# Tuning an antibody against YcgF, swap by swap

YcgF is a blue light- and temperature-regulated antirepressor from Gammaproteobacteria, and the sequence used here may cover just one domain.

Target sequence: MFLVRLVYASRVSDSLSTDDVAQILEHSRSNNRSHDISGLLCFNHEYFLQCLEGSRARVNALYQRILSDTRHQDILLLSYGEITERNFGRWSMGYIPASSIIRETTMRFSGKSEFNPYEMTGDSAHALLVELARNTPTLE

The binder is an antibody Fv, made of a heavy (VH) and a light (VL) variable domain.

Starting design: VH: QITLKESGPTLVKPTQTLTLTCTFSGFSLTEPGIGVSWIRQPPGKALEWLASIRSNDKKSYNPSLKSRLTVTKDTSKNQVVLTMTNMDPVDTATYYCARKNFSPTDYWGQGTLVTVSS VL: DIQMTQSPSSLSTSVGDRVTITCRASQDVFAFLAWYQQKPGKAPKLLIYDAPPHSSGVASRFSGSGSGTDFTFTISSLQPEDVATYFCQQGAREPLTFGQGTKLEIK

The predicted pose of the binder on its target:
């Protein structure tokens, strides 16, 4: 059984509402818990940036469901690979609103101060998520 | 600079229909994630959300008042209109329009007091 | 509907004191909780949103914490201009709902 990490970005359709995000988080927490998937989601009204960690088969199956989800547009795989340990193992799905990221933190991992995962490398996007996880309380 | 302003009658008789217009500037209701909400506050009481309309034209209403409320927008005029039917003295309140920027309600109008009495 | 229970309903304290107001949601609202200040005859003013302390354009003495259902608003050192009513509001689910408010006064 291979432990993998998958990082992707997407654009949300039609001005995602907070109610839509709440539904996504509830579903993700239930699904990920039952399949031993961990991860972190960073989001605003325009973008998702998400990291998923788990077995190869389960992460690939979840990504296939994400690809068919009409709430995601222009899905861009930023990084995929085998890993030796989880970074987000304390969450079945952690979450951070992009509005909570200070400009100095964004500038450490991007050439611009605006949160735009489409303008980041996979390594930089992952490093941003790891940094944000350090300051995020453990929640289920 | 973002501003919102409520306009409409300040006195309404019971059973009449209230029509309030929100005129705003400094943003467009075509921007993703942006909405305009109507919120009221009876004197000395808590705020109560009435309705919202979003840039994608999705409308939502407080279920307890849904049959009495209609919200519409005119993006070319930067206006949102609230209609509330069958007004009653208990509906006496300050009515606000406010911008919902995805999660928070970040800019509020000054509010307009609407009194419902004979 | 998500009920927002705010505590205390009123508070009287001294300039320089630390003030703590709590807000509890009847259901999970994730990080989508905001705090507002309202002075008499004025519209509410947004202070904190999205549940980590966020004070952009707002005095650093104001902060918020919490997530899920239990949230705290803090004024680290009360100033005379902070006399107001403070409300929490969940923005996760419609109908959007507000706490009943905490009236803050100086002794």
């Amino acid at each position: 059984m291979f432990l993998v990490r998958l990082v992707y970005a997407s654009r949300v359709s039609d001005s995602l509402s907070t109610d839509d995000v709440a539904q996504i988080l509830e579903h993700s927490r239930s699904n990920n818990r039952s399949h031993d998937i961990s991860g972190l989601l960073c989001f605003n009204h325009e973008y998702f940036l998400q990291c998923l960690e788990g077995s190869r088969a389960r992460v690939n199956a979840l990504y296939q469901r994400i690809l068919s989800d009409t709430r995601h547009q222009d899905i861009l795989l930023l990084s995929y690979g085998e890993i030796t340990e989880r970074n987000f193992g304390r969450w079945s799905m952690g979450y951070i609103p992009a509005s909570s990221i200070i400009r100095e933190t964004t500038m450490r991992f991007s050439g611009k101060s605006e949160f735009n995962p489409y303008e980041m490398t996979g390594d930089s996007a992952h490093a941003l998520l790891v940094e944000l996880a350090r300051n995020t309380p453990t929640l289920e | 600079q973002i501003t919102l302003k409520e306009s409409g009658p300040t006195l309404v008789k019971p059973t009449q229909t209230l029509t309030l217009t929100c005129t705003f500037s400094g943003f467009s209701l075509t921007e993703p994630g942006i909405g305009v909400s109507w919120i009221r506050q009876p004197p000395g009481k808590a705020l109560e959300w009435l309705a919202s309309i979003r840039s994608n034209d999705k409308k939502s209403y407080n279920p307890s008042l849904k049959s009495r409320l209609t919200v519409t927008k005119d993006t070319s005029k930067n206006q949102v209109v609230l209609t509330m039917t069958n007004m009653d003295p208990v509906d006496t309140a300050t009515y606000y329009c406010a911008r919902k920027n995805f999660s928070p309600t970040d800019y509020w109008g000054q509010g307009t007091l609407v009194t419902v009495s004979s | 509907d998500i009920q927002m229970t705010q505590s205390p309903s009123s508070l009287s304290t001294s300039v320089g004191d630390r003030v703590t107001i709590t807000c509890r949601a009847s259901q999970d609202v994730f990080a989508f909780l905001a705090w507002y200040q309202q002075k008499p005859g004025k519209a509410p003013k947004l202070l904190i949103y999205d549940a980590p302390p966020h004070s952009s354009g707002v005095a650093s003495r104001f902060s918020g914490s919490g997530s899920g259902t239990d949230f705290t608003f803090t004024i680290s050192s009360l100033q005379p201009e902070d006399v107001a009513t403070y409300f929490c509001q969940q923005g996760a689910r419609e109908p959007l709902t507000f706490g009943q408010g905490t009236k803050l006064e100086i002794k």

The site on the target spans V12 to R29, which runs from a strand through a loop into a helix, along with F43 to H45, Y95 to S100, and the loop residues P137 and L139. Antibody residues carry a VH or VL tag, and untagged residues are the target's. Numbering is sequential along each chain and follows no antibody scheme.

Every structure and outcome here is a model's prediction, and none comes from an experiment. Each round alters the best design so far, called the reference, and is judged against it.

Round 1. VL P52Y and VL H54Q go into CDR-L2 together. The proline only grazes S100, and the histidine has no stable contact with the target. The variant shows essentially unchanged predicted binding, so the starting design remains the reference. The new tyrosine rests against P137 while the glutamine finds no partner, which suggests that reaching this loop adds little.

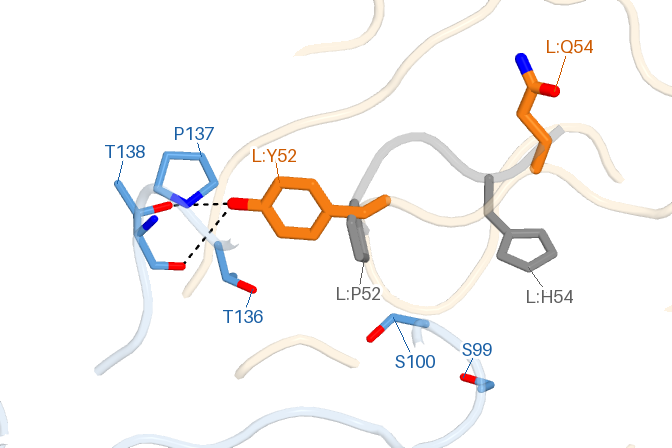
VL P52Y and VL H54Q near S99, S100 and T136 to T138, with old side chains in gray, new ones in orange and target residues in blue. In every panel, a dashed line is a polar contact in that particular model; the text counts only contacts that most of the models share.

Round 2. VH N101D puts a negative charge in CDR-H3, replacing an asparagine that does not engage the target. Binding-wise, the variant is predicted to be about the same, and it is set aside. The aspartate also stays out of contact, which may explain the result, though VH R54 now touches S17.

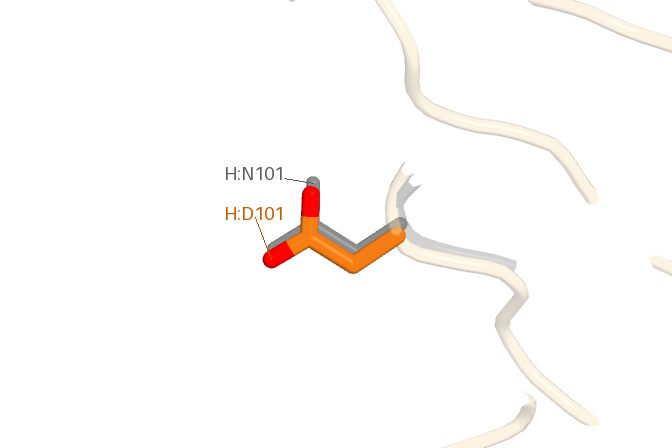
VH N101D, with no target residue close enough to be drawn.

Round 3. VL D50G removes a CDR-L2 side chain that lies against P97 and hydrogen-bonds to S99. Compared with the reference, it is predicted to reduce affinity sharply, so the aspartate stays. Glycine keeps neither contact. That loss is the likely cause, and a more flexible loop may add to the cost.

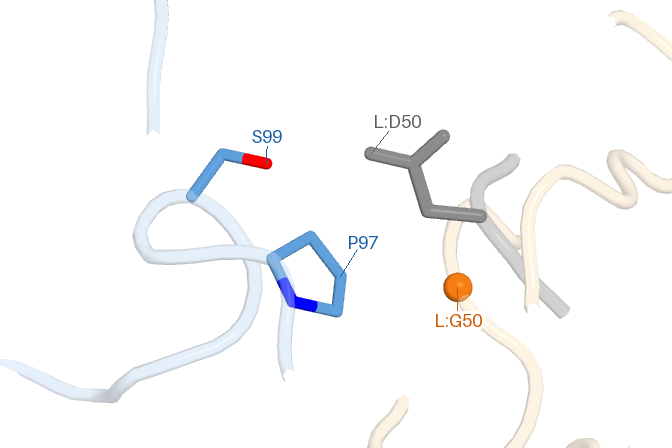
VL D50G beside target P97 and S99.

Round 4. VL P53T replaces a CDR-L2 proline that has no lasting hold on the target. What the swap does to modelled binding is strengthen it, and this design becomes the reference. Threonine sits against S99, hydrogen-bonds to it, and also bonds to the backbone of S99 and S100. Its hydroxyl can donate and accept hydrogen bonds, which proline's ring cannot. These gains apparently outweigh a lost backbone bond between VL A92 and D19.

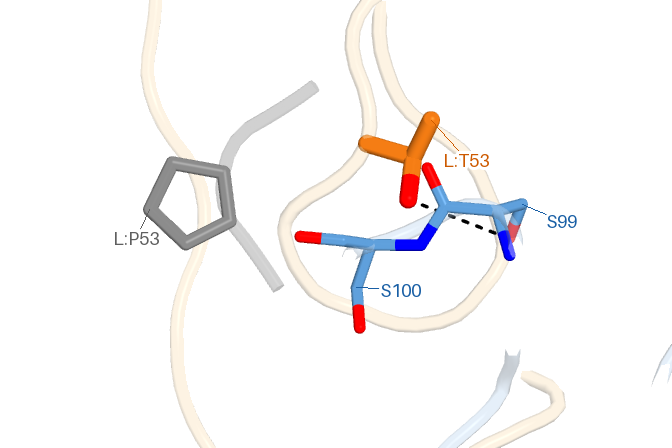
VL P53T beside target S99 and S100, with the old binder laid onto the new pose.

Round 5. VH G33K adds a long, positive side chain in CDR-H1, where glycine just brushes D14. Predicted binding holds, and the swap is not kept. Lysine forms a salt bridge with D14, lies against V12, D14 and H45, and hydrogen-bonds to the backbone of V12 and H45. The contacts alone don't explain the flat result; perhaps the cost of pulling charged groups out of water offsets them.

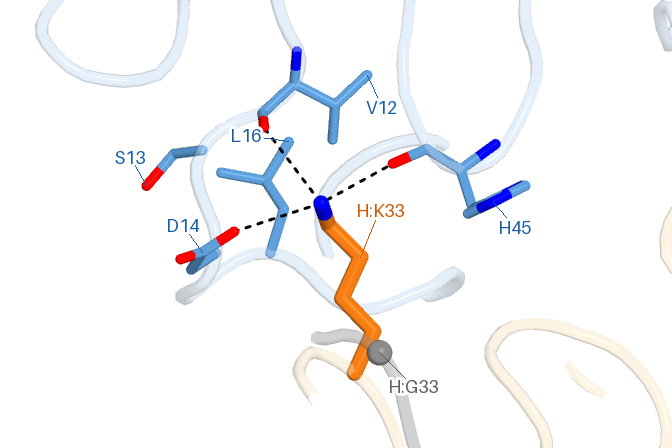
VH G33K among target V12, S13, D14, L16 and H45.

Round 6. VL F30M changes a CDR-L1 ring that nestles against A22, L25, E26, R29 and Y95. Binding drops, per the model, and phenylalanine stays. Methionine keeps A22, L25 and Y95, including a hydrogen bond from its backbone to Y95, but lets go of E26 and R29. Elsewhere, VL A92 regains its bond to D19 and VH F102 leaves N44. A slim, flexible chain probably covers this helix face less well than a broad ring.

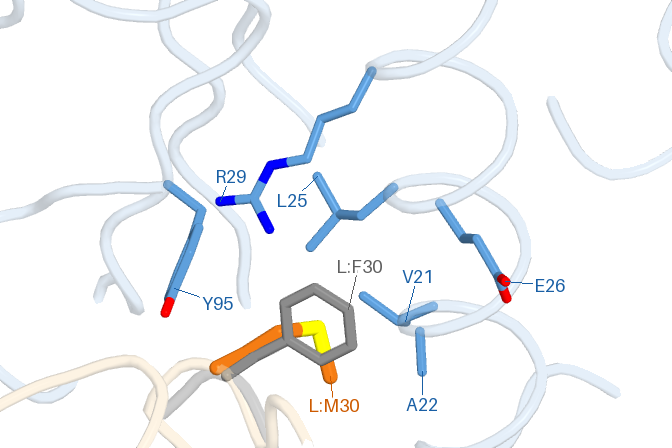
VL F30M with target V21, A22, L25, E26, R29 and Y95.

Round 7. VL F32Y adds a hydroxyl to the CDR-L1 ring that contacts T18, V21 and F43. The variant shows poorer predicted binding and is dropped. Tyrosine still meets T18 and F43 but loses V21, and VH F102 again leaves N44. This largely nonpolar patch seems a poor home for an extra polar group.

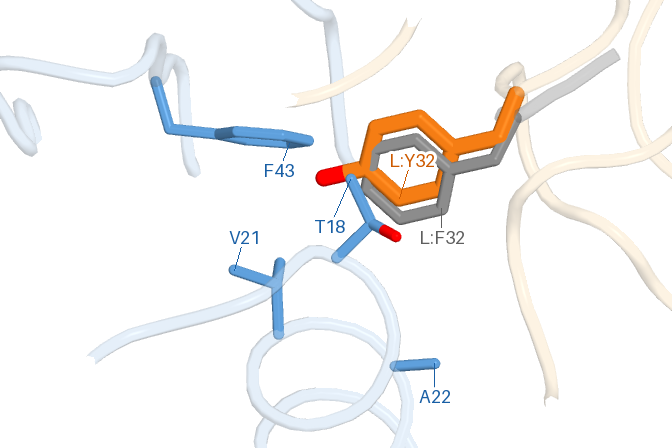
VL F32Y with target T18, V21, A22 and F43.

Round 8. VL D50F and VL P52N replace the aspartate that engages P97 and S99 and a proline that now rests on S100. Binding-wise, the pair is predicted to be impaired, so the reference stands. Phenylalanine touches T18 and P97 but cannot hydrogen-bond to S99, and asparagine makes no stable contact. Around them, VH R54 gains a salt bridge with D20, VH F102 trades T18 for V21, and VL F32 reaches L25. Losing the S99 bond is a plausible cause, as in round 3, but the two swaps cannot be separated.

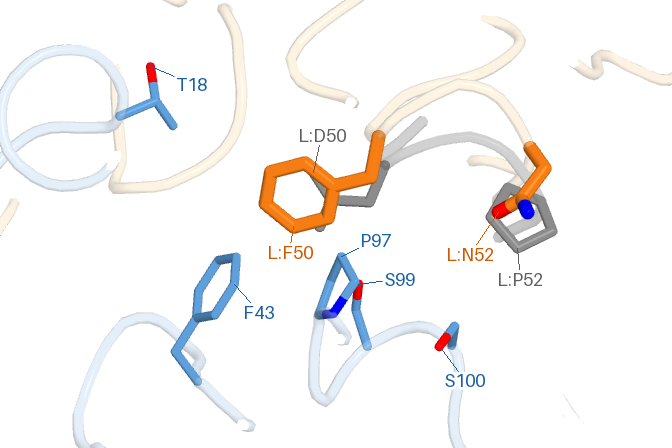
VL D50F and VL P52N with target T18, F43, P97, S99 and S100.

Round 9. VH N101F comes with VL A92V in CDR-L3. The asparagine has no steady partner, and the alanine only skims T18, D19 and A22. Compared with the reference, the pair is predicted to enhance affinity, and both swaps are carried forward. Phenylalanine settles against H45, while valine presses on T18 and uses its backbone to hydrogen-bond to T18 and the backbone of D19. VH F102 also gains V21 and F43, and VL R93 adds a salt bridge with D19. Larger nonpolar side chains may make a snugger fit, though neither swap can claim the credit alone.

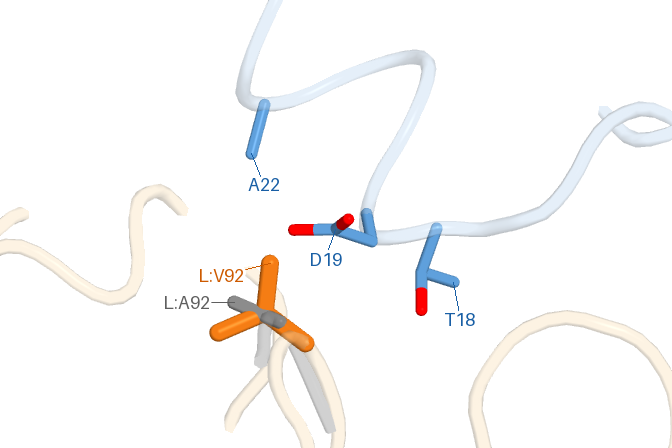
VL A92V beside target T18, D19 and A22.

Round 10. VH G33K returns, joined by VH K100R in CDR-H3. The outgoing glycine and lysine make only glancing contact with D14 and T18, respectively. The pair's predicted effect is to strengthen binding, and it becomes the reference. VH K33 leans on D14 and hydrogen-bonds to the backbone of S13 and H45, while VH R100 hydrogen-bonds to T18. The backbone of VL G68 gains a bond to Y95 and VL R93 closes in on D19, although VH F102 loses V21, F43 and N44. Since VH G33K alone was neutral in round 5, arginine's extra reach and hydrogen-bond donors may matter. But the reference has changed since then, and the swaps could depend on each other.

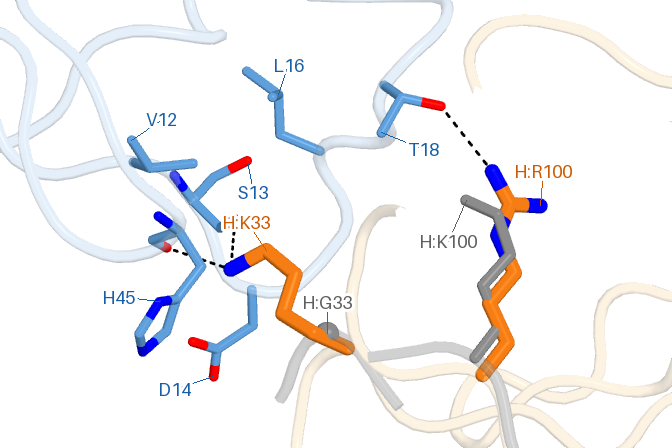
VH G33K and VH K100R with target V12 to D14, L16, T18 and H45.

Round 11. VH S103Q lengthens a CDR-H3 serine that hardly reaches T18, and VL F32L replaces the ring lying on T18, V21 and F43. Computed binding worsens greatly, and both swaps are discarded. Glutamine now contacts T18, but leucine loses all three partners and merely grazes Y95. VH K33 rearranges and gains a salt bridge with D14, while VH F102 loses S17 and VL R93 loosens against D19. Given round 7, the missing phenylalanine is the likelier culprit, though the glutamine may contribute.

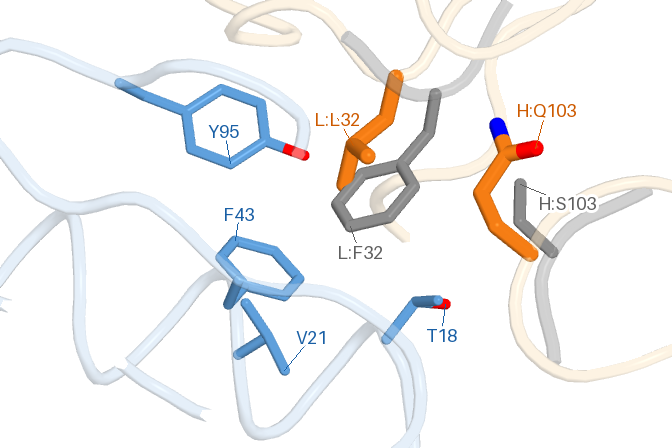
VL F32L and VH S103Q with target T18, V21, F43 and Y95.

Round 12. VL A31V enlarges a CDR-L1 alanine tucked against Y95 and P97. Binding holds steady, per the model, and alanine stays. Valine touches the same two residues, while the framework's VL S67 and VL G68 lose their contacts with Y95. The added bulk appears to be tolerated without reaching anything new.

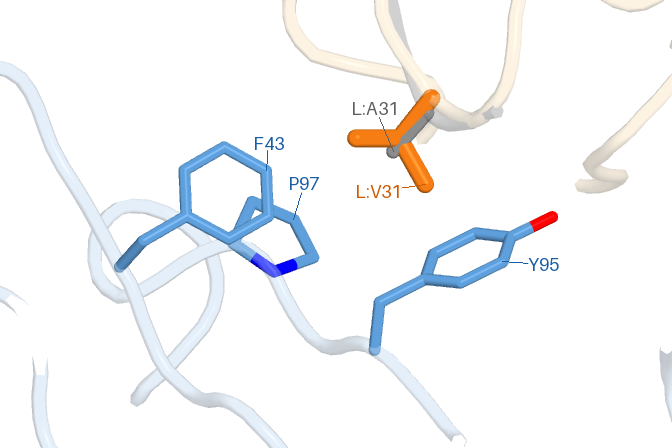
VL A31V beside target F43, Y95 and P97.

Round 13. VL F30A trims the ring spanning A22, L25, E26, R29 and Y95 down to a methyl group. The variant shows poorer predicted binding and is not kept. Alanine scarcely reaches L25 and Y95, and the salt bridge between VL R93 and E26 disappears. As with methionine, reduced coverage of the helix is the probable reason.

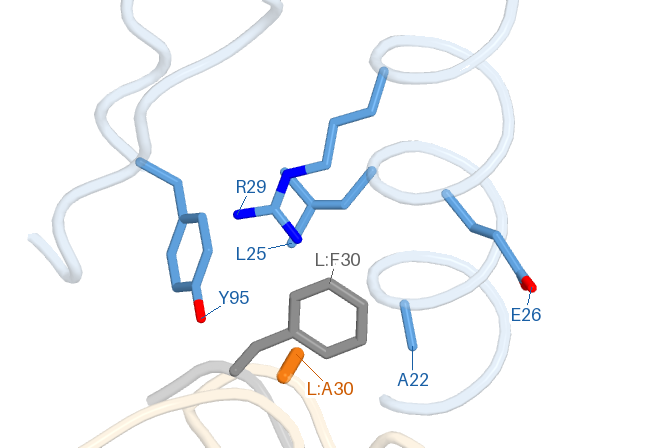
VL F30A with target A22, L25, E26, R29 and Y95.

Round 14. VH P104K in CDR-H3 is paired with VL A31V. The proline makes no stable contact, and the alanine sits on Y95 and P97. Binding-wise, the variant is predicted to be essentially unchanged, so the reference stays. The lysine finds no partner, and valine keeps alanine's two. Elsewhere, VH K33 gains H45 and a salt bridge with D14, and VH F102 regains N44. Meanwhile, VH R100 loses its bond to T18, VL P52 leaves S100, and VL T53 loses its bond to the S99 backbone. These shifts may roughly cancel.

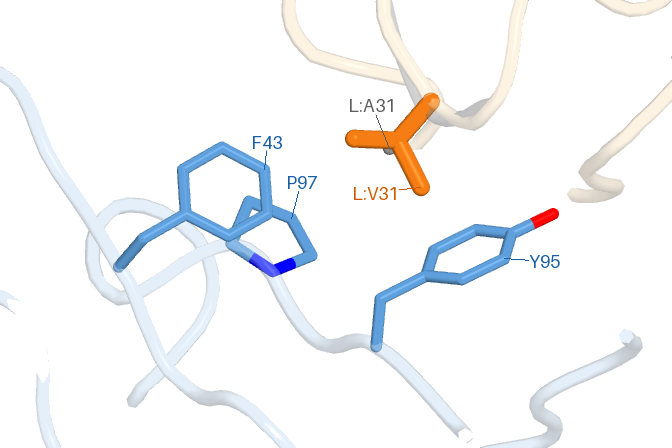
VL A31V with target F43, Y95 and P97.

The best design overall comes from round 10. It carries VH G33K, VH K100R, VH N101F, VL P53T and VL A92V, and it is predicted to bind far better than the start, with a confidently modelled interface.

Final design: VH: QITLKESGPTLVKPTQTLTLTCTFSGFSLTEPKIGVSWIRQPPGKALEWLASIRSNDKKSYNPSLKSRLTVTKDTSKNQVVLTMTNMDPVDTATYYCARRFFSPTDYWGQGTLVTVSS VL: DIQMTQSPSSLSTSVGDRVTITCRASQDVFAFLAWYQQKPGKAPKLLIYDAPTHSSGVASRFSGSGSGTDFTFTISSLQPEDVATYFCQQGVREPLTFGQGTKLEIK

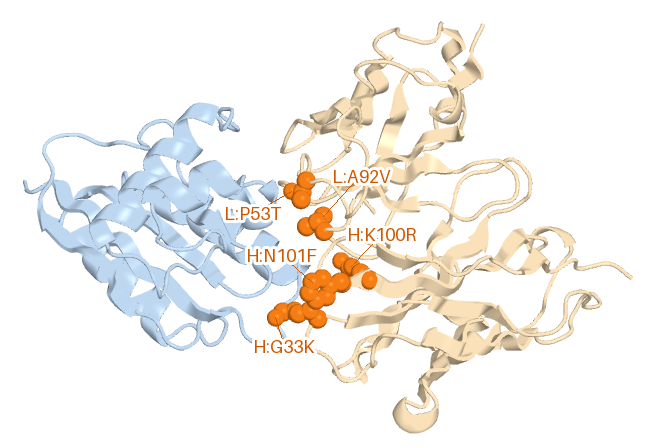
The whole final complex, with the target in pale blue, the binder in pale orange and side chains that differ from the start as orange spheres.

So what does this target want from a binder? The predictions favor phenylalanine at VL 30, covering Y95 and the helix from A22 to R29, and at VL 32, over T18, V21 and F43. Around S99 they favor short hydrogen-bonding side chains: aspartate at VL 50 and threonine at VL 53. Two further preferences are supported only as pairs: nonpolar VH F101 with VL V92, against H45 and T18, and positively charged VH K33 with VH R100, bonding to S13, H45 and T18. VH F102 and the salt-bridging VL D28 and VL R93 also sit in the modelled interface, but are never varied.

The predictions argue against giving up either CDR-L1 ring, adding a hydroxyl at VL 32, or removing the hydrogen bond from VL 50 to S99. They offer little reason to add bulk at VL 31, or charge where it finds no partner.